The target is a DUF6881 domain-containing protein with this sequence: MAIQYYRRRWTESRGDEFSSWGPATYYFEVGDDGWPTRQIEIYDSGPTLRYGPGHEEDVFGLSAQARLDQLEDWQPWAISKAEFEQAWQDMH

The starting binder is a nanobody of 120 residues: QWQLVESGGGLVQAGGSLRLSCTASGFRFRFLNLGWYRQTAGNEREWVALITTDGSTEYADSVKGRFTISRDNAKNTVYLQMNSLKPEDTAVYYCTAKVASFGPLSVEYWGQGTPVTVSS

Predicted structure:
Amino acid sequence: MAIQYYRRRWTESRGDEFSSWGPATYYFEVGDDGWPTRQIEIYDSGPTLRYGPGHEEDVFGLSAQARLDQLEDWQPWAISKAEFEQAWQDMH
Amino acid sequence: QWQLVESGGGLVQAGGSLRLSCTASGFRFRFLNLGWYRQTAGNEREWVALITTDGSTEYADSVKGRFTISRDNAKNTVYLQMNSLKPEDTAVYYCTAKVASFGPLSVEYWGQGTPVTVSS
């Protein structure tokens, strides 16, 4: 199995003390076992959060703890590795 | 494939006790917020209890002081200890799990339910 990359817009706010950050764009790198390995959250009115090896949680949240392939067909949101890496490298 | 499997339901006399269990598989259990809902025939599902990843608990007013939610992360299991049961507690009890995160993977998962009947 190959590593997969996804980008998905999420229009709901967080629902916590950071709800003013508004909607976000989510990026996922998903391992060949179906588990996310890196995650980016880009908030319209808030920060960019990155989660990955060695940084799986912080005071704002944590990386996804679910297998994407067990939830739904994510192929409509598939992106290239290059697009994911560009988003990963961008500054706040 | 993920699963939530409830057990421990049954028939009990008013004033009695039951302990429900729900075993989760296909999750990283320590990152789940876990809960119990119940449903009587012809009614919407009613929230009963919640336990968060850090062990904080909340209860519906109708069960406070009688029900206790707990978790054992080593066994991937959440419990509902139900004491001083009343006929009004008769329902199908559902285990729920929600990943303690935000966005498109913040989904609530439901078990199939375990029936509890409290006779007067």

Residues are numbered sequentially along each chain, not by an antibody scheme. All structures and binding outcomes here are computed predictions, not measurements.

The site on the target combines strand residues R8, W10, Y26 and F28, helical L68 and L71, and loop residue W74 in a largely hydrophobic patch, flanked by loops bearing R14 to E17 and E57 to R67. The binder's CDR3 sets P104 and L105 against this patch, while CDR1 residues R28 and F31 meet target Q65. Each mutant is built on, and compared with, the best design so far, called the template.

G26K/F31R ranks lower than the starting template. In CDR1, G26 only grazes target W35, whereas F31 rests against target L62 and Q65. The mutant cannot be placed reliably, so its contacts are unknown, but a charged side chain may be a poor substitute for a ring beside leucine.

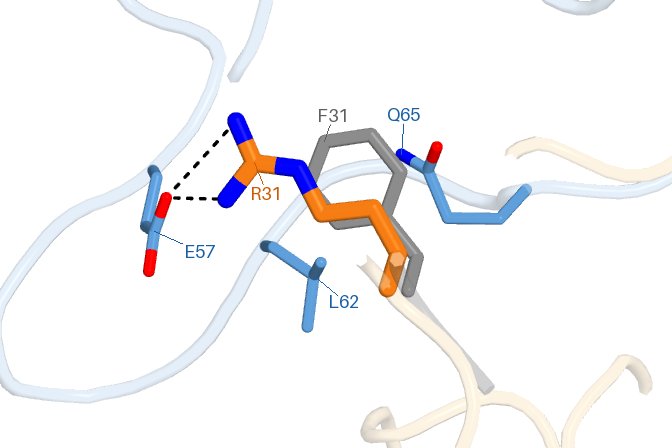
F31R near target E57, L62 and Q65, with the old side chain gray, the new one orange and target residues blue. Only one of the repeated predictions is pictured each time, with dashes for its possible hydrogen bonds; a bond that most other predictions lack is treated as absent in the text.

G103L/Y109D is expected to reduce affinity. The template's G103 backbone hydrogen-bonds to target Y26, and its Y109 lies against target L71. No dependable pose emerges for the mutant; leucine could crowd the CDR3 tip, and aspartate is ill suited to a nonpolar contact.

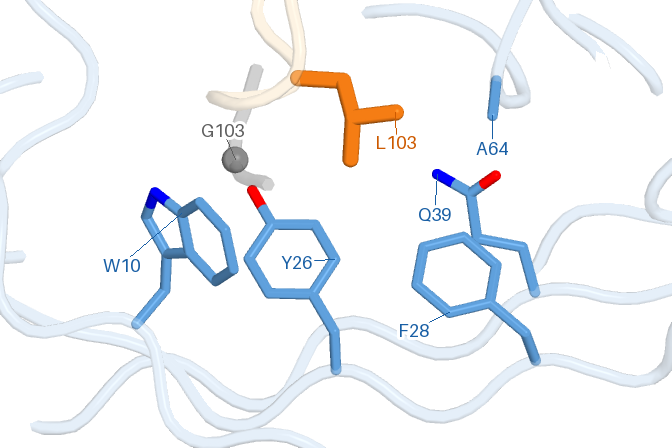
G103L with target W10, Y26, F28, Q39 and A64.

F31N/F102Y also ranks lower. It removes the CDR1 ring that meets target L62 and adds a hydroxyl to the CDR3 ring that meets target R14 and D16. The resulting binding mode is uncertain, and either swap could be responsible.

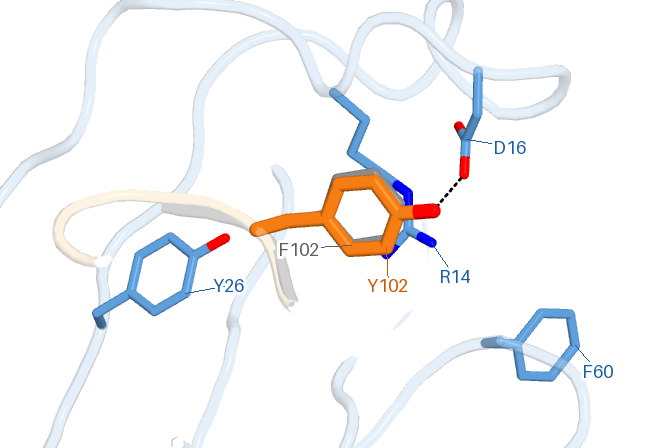
F102Y beside target R14, D16, Y26 and F60.

For D54G/G103S, the prediction is reduced affinity. D54 in CDR2 has no consistent partner, which points tentatively to the glycine bonded to target Y26. Even serine might disturb the backbone there, although the mutant's placement is too doubtful to confirm this.

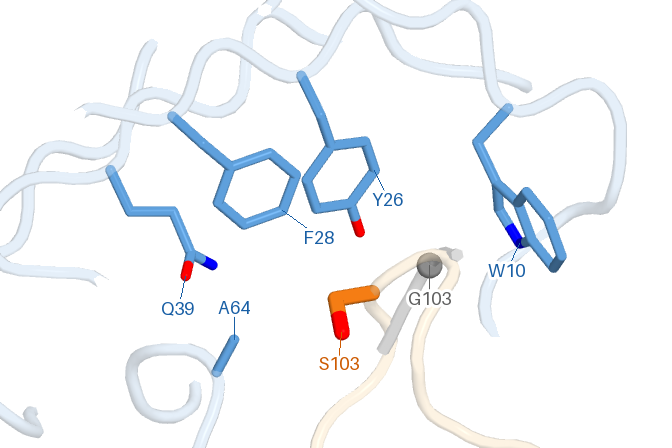
G103S among target W10, Y26, F28, Q39 and A64.

R28G/P104N ranks about level with the template, which is retained. Binder R28 had touched target W35 and hydrogen-bonded to Q65; glycine merely brushes target L62. Binder P104 had contacted target R8, W10, Y26, F28 and W74, of which asparagine keeps W10. The nanobody docks differently, so the tie does not show that proline is dispensable in the original pose.

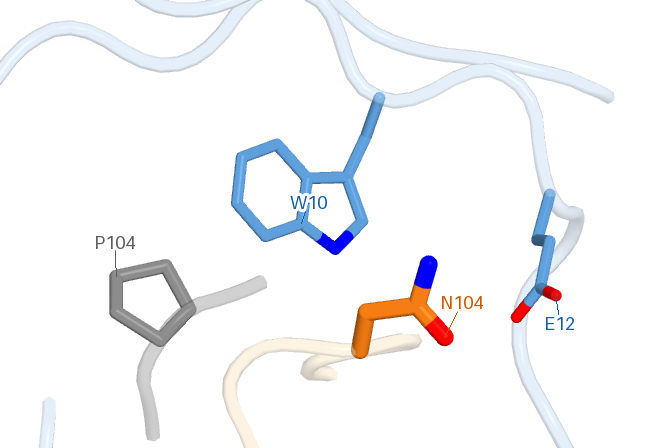
P104N near target W10 and E12, with the template laid onto the mutant's pose.

P104A/Y109L ranks below the template. Both swaps shrink CDR3 side chains, one in the target's aromatic patch and one against its L71. Less complete nonpolar packing is a plausible cause, though no reliable complex is obtained.

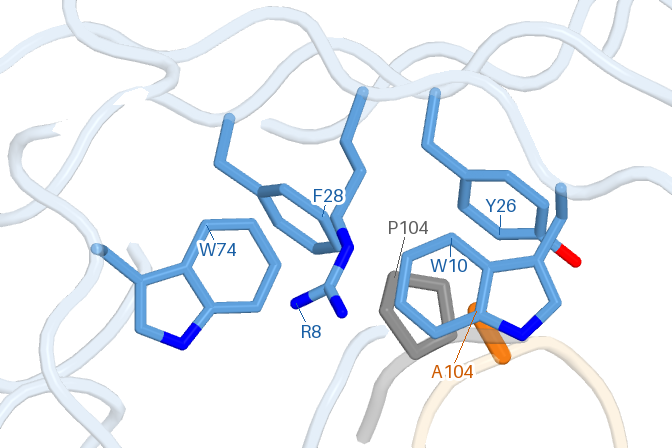
P104A with target R8, W10, Y26, F28 and W74.

R28W/P104W is expected to reduce affinity as well. Tryptophans replace the arginine bonded to target Q65 and the proline seated among the target's aromatic rings. The pose is unresolved, but extra hydrophobic bulk appears insufficient to stand in for these residues.

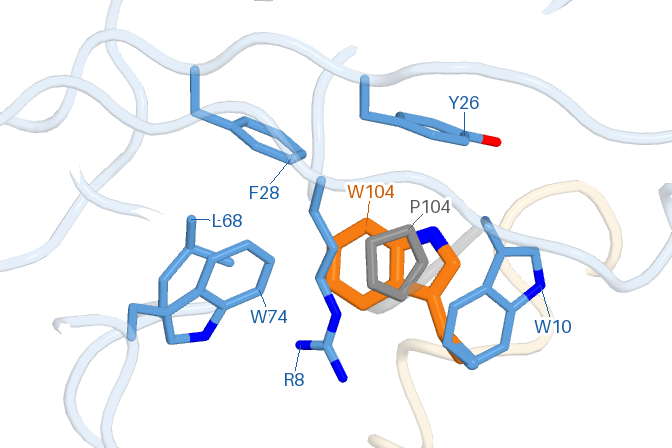
P104W with target R8, W10, Y26, F28, L68 and W74.

R28D/F102N ranks higher and becomes the template. Where binder F102 leaned on target R14 and D16, N102 hydrogen-bonds to the backbone of target L62 and contacts A64. Binder D28 gives up target W35 and Q65 and sits near the like-charged target E57, normally a liability.

The pose also shifts: binder R30 forms a salt bridge with target E57, binder N33 bonds to the backbone of target G15, and binder F31 exchanges target Q65 for G61, while binder Y109 leaves target L71. The new polar contacts may outweigh the losses, but neither swap can be credited alone.

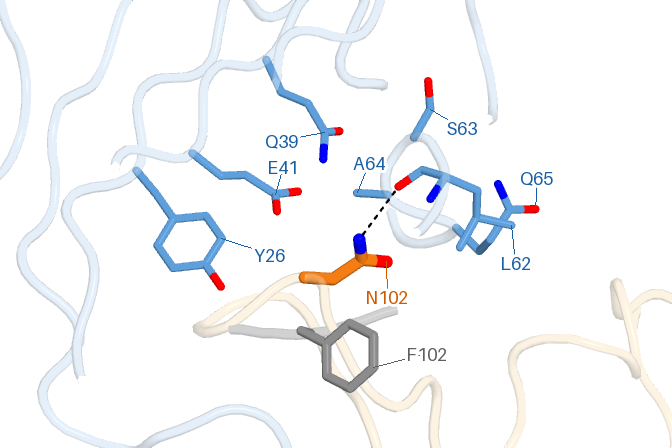
F102N with target Y26, Q39, E41 and L62 to Q65.

T53R/K98E ranks far lower than this new template. T53 in CDR2 had skimmed target D16 and E17, while binder position 98 lacks a steady partner before and after. R53 pairs with target E57, and binder R30 loses that salt bridge. Arginine may draw the nanobody into a poorer orientation, for which new backbone bonds to target R67 and Q70 do not compensate.

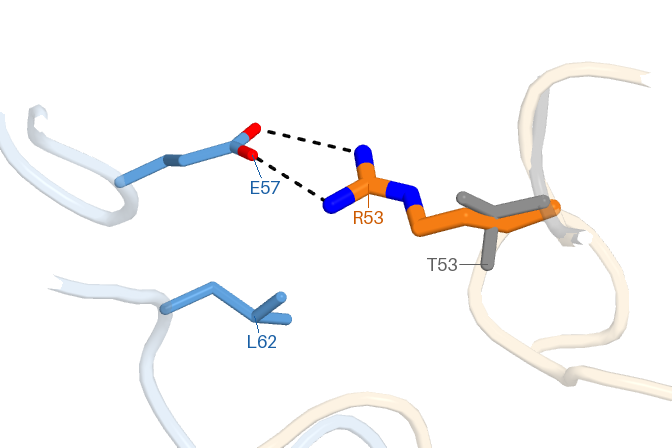
T53R near target E57 and L62, with the template laid onto the mutant's pose.

T53R/P104I is expected to reduce affinity sharply. Binder R53 again takes target E57 from binder R30, and isoleucine keeps proline's contacts with target R8, W10 and Y26 but not W74. A similar shift in both mutants implicates the shared T53R, without clearing the accompanying swaps.

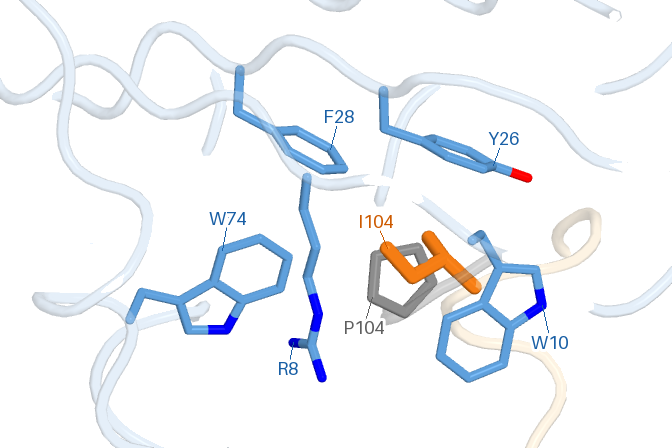
P104I against target R8, W10, Y26, F28 and W74.

A100V/G103A falls far down the ranking. In the template, A100 makes a main-chain hydrogen bond with target G15 and touches D16, while binder G103 bonds to target Y26. These close backbone approaches may leave little room for larger side chains, though the mutant gives no trustworthy structure.

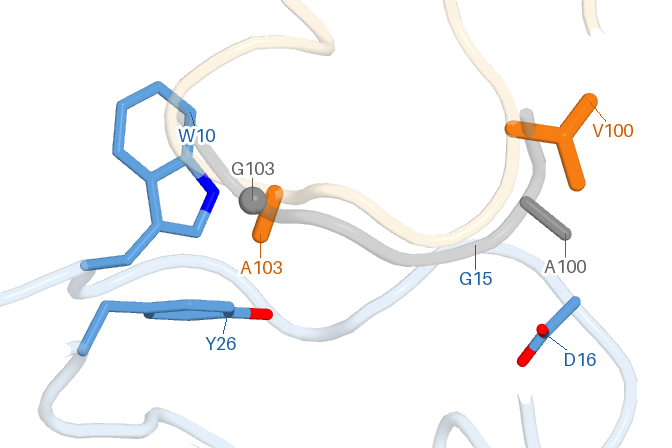
G103A and A100V with target W10, G15, D16 and Y26.

With L105Y/Y109T, predicted affinity drops steeply. Binder L105 nestles among target F28, A64, L68 and W74, whereas binder Y109 is now marginal to the interface. The mutant's contacts are undetermined, but a larger, more polar tyrosine in that pocket seems the likelier problem.

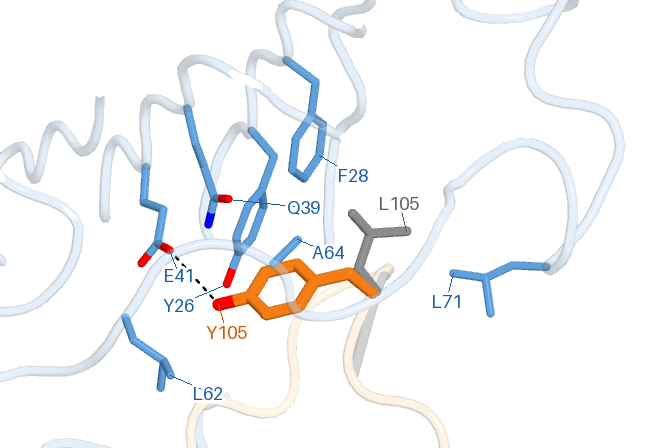
L105Y with target Y26, F28, Q39, E41, L62, A64 and L71.

S101D/N102T ranks much lower. Binder S101 lightly contacts target R14, G61 and L62, and binder N102 supplies the bond to the target's L62 backbone. Aspartate might be repelled by target D16, and threonine branches close to the main chain, but without a credible pose both explanations are conjecture.

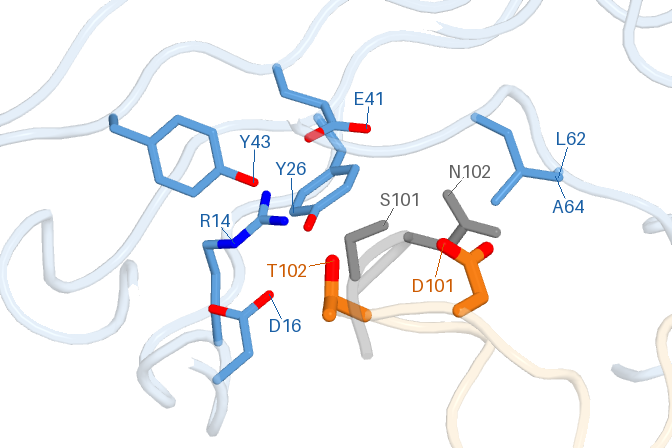
N102T and S101D with target R14, D16, Y26, E41, Y43, L62 and A64.

R30N/A100N is expected to reduce affinity. Binder N30 loses the salt bridge to target E57, and binder N100 only skirts target L62 instead of engaging G15 and D16. The nanobody shifts toward target Q70 and L71, and its N33 also releases target G15. Losing anchors on both flanking loops probably accounts for the decline.

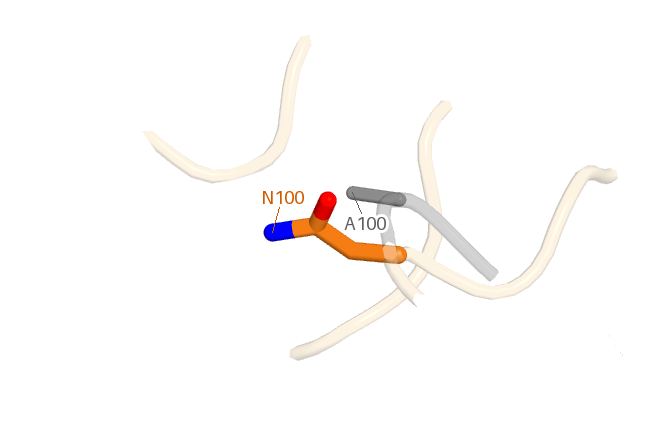
A100N, with the template laid onto the mutant's pose.

P104V/V107L ranks far below the template. There, P104 occupies the target's aromatic patch and V107 touches target L71. Both swaps preserve hydrophobicity, yet no convincing pose results, suggesting that shape or proline's backbone constraint matters.

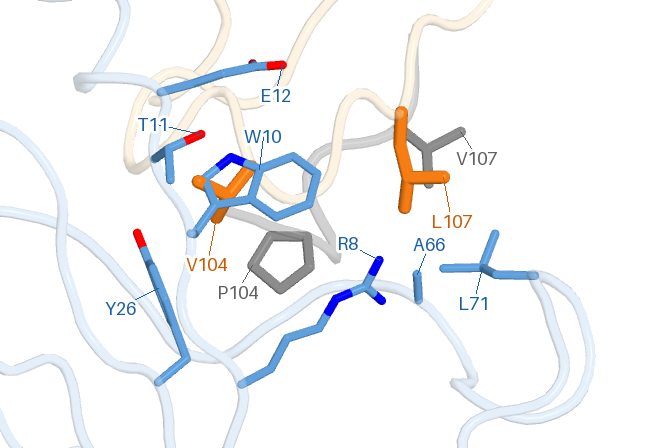
P104V and V107L near target R8, W10, Y26, A66 and L71, with the mutant laid onto the template's pose.

V99Y/N102L is expected to enhance affinity, and both swaps pass into the template. Binder V99 scarcely reached target L62, but tyrosine lies against both L62 and Q65. Binder L102 replaces asparagine's hydrogen bond with packing against target L62 and retains A64. Binder D28 also meets target L62, so fuller burial of this leucine may explain the gain, despite lost contacts from binder D54 to target E17 and binder L105 to target A64.

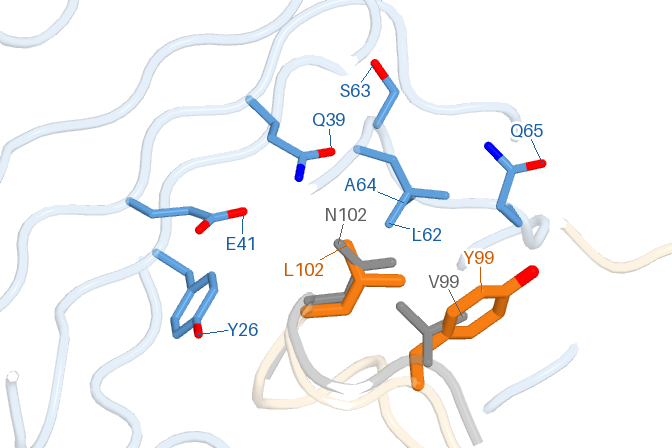
N102L and V99Y with target Y26, Q39, E41 and L62 to Q65.

A100N/S101G ranks lower than the updated template. Binder N100 hydrogen-bonds to target D16 and the F60 backbone but forfeits alanine's main-chain bond to target G15; binder position 101 stays peripheral. Binder N33 also loses target G15, and binder D28 and L102 come away from target L62. The added hydrogen bonds apparently do not repay these losses.

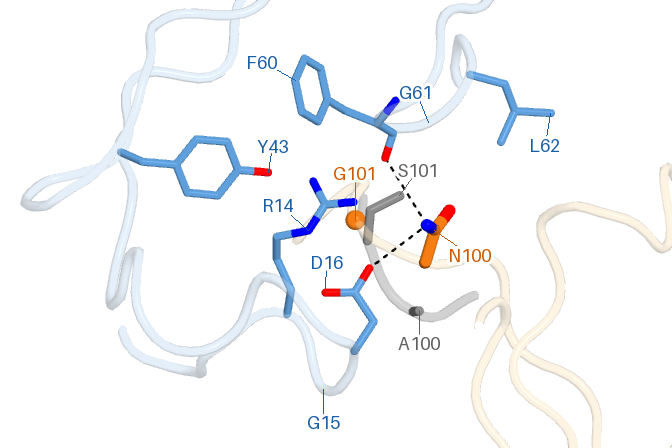
A100N and S101G with target R14 to D16, Y43 and F60 to L62.

D28R/L105M ranks higher and is carried forward. Returning arginine to binder position 28 turns a like-charge encounter with target E57 into a salt bridge while keeping contact with target L62. The flexible M105 retains leucine's contacts with target F28, L68, L71 and W74 and adds A64 and A66. Charge matching and fuller pocket occupancy may both contribute.

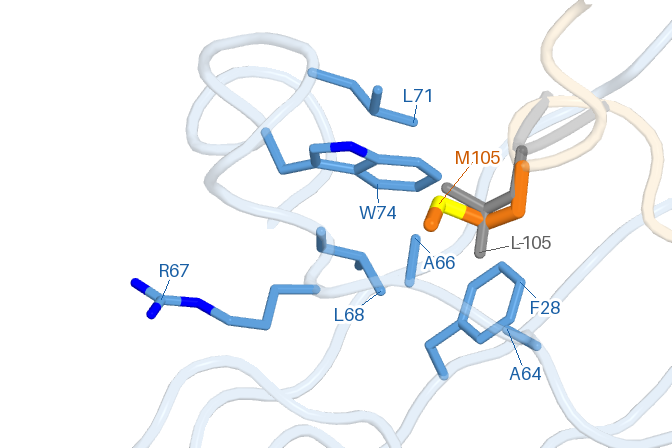
L105M among target F28, A64, A66, R67, L68, L71 and W74.

The best design overall is this mutant, which differs from the start by V99Y/F102L/L105M, ranks far higher than it and has a confidently predicted interface: QWQLVESGGGLVQAGGSLRLSCTASGFRFRFLNLGWYRQTAGNEREWVALITTDGSTEYADSVKGRFTISRDNAKNTVYLQMNSLKPEDTAVYYCTAKYASLGPMSVEYWGQGTPVTVSS

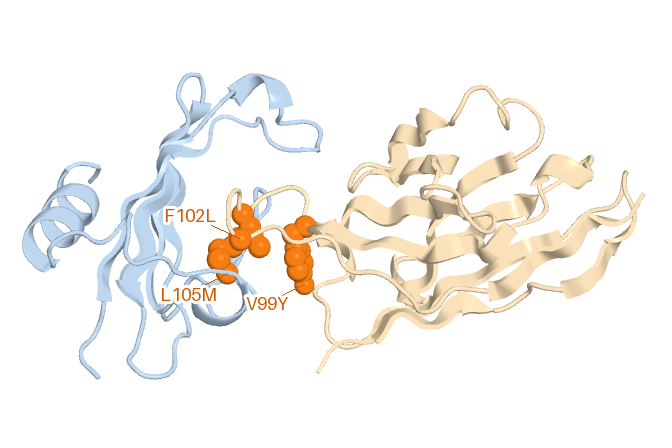
The whole final complex, with the target pale blue, the binder pale orange and side chains that differ from the start as orange spheres.

Against this target, the predictions favor a closely fitted, hydrophobic CDR3 tip, although the paired swaps leave individual preferences as inferences. Binder P104 suits target R8, W10, Y26 and W74, a flexible nonpolar residue such as M105 fills the pocket around target F28 and L68, and binder V107 covers target L71. Target L62 is best surrounded by aromatic and aliphatic side chains, here binder F31, Y99 and L102. Small residues at binder A100 and G103 allow backbone bonds to target G15 and Y26. At the rim, binder R28 and R30 complement target E57, while binder N33 and T53 hydrogen-bond to target G15 and E17, respectively.

The predictions disfavor enlarging binder positions 100 or 103, replacing P104, putting tyrosine at 105, exchanging F31 for a polar residue, or adding an arginine at 53 that competes for target E57. Extra hydrogen bonds appear to offer little when they cost the G15 anchor or the packing around L62 on the target.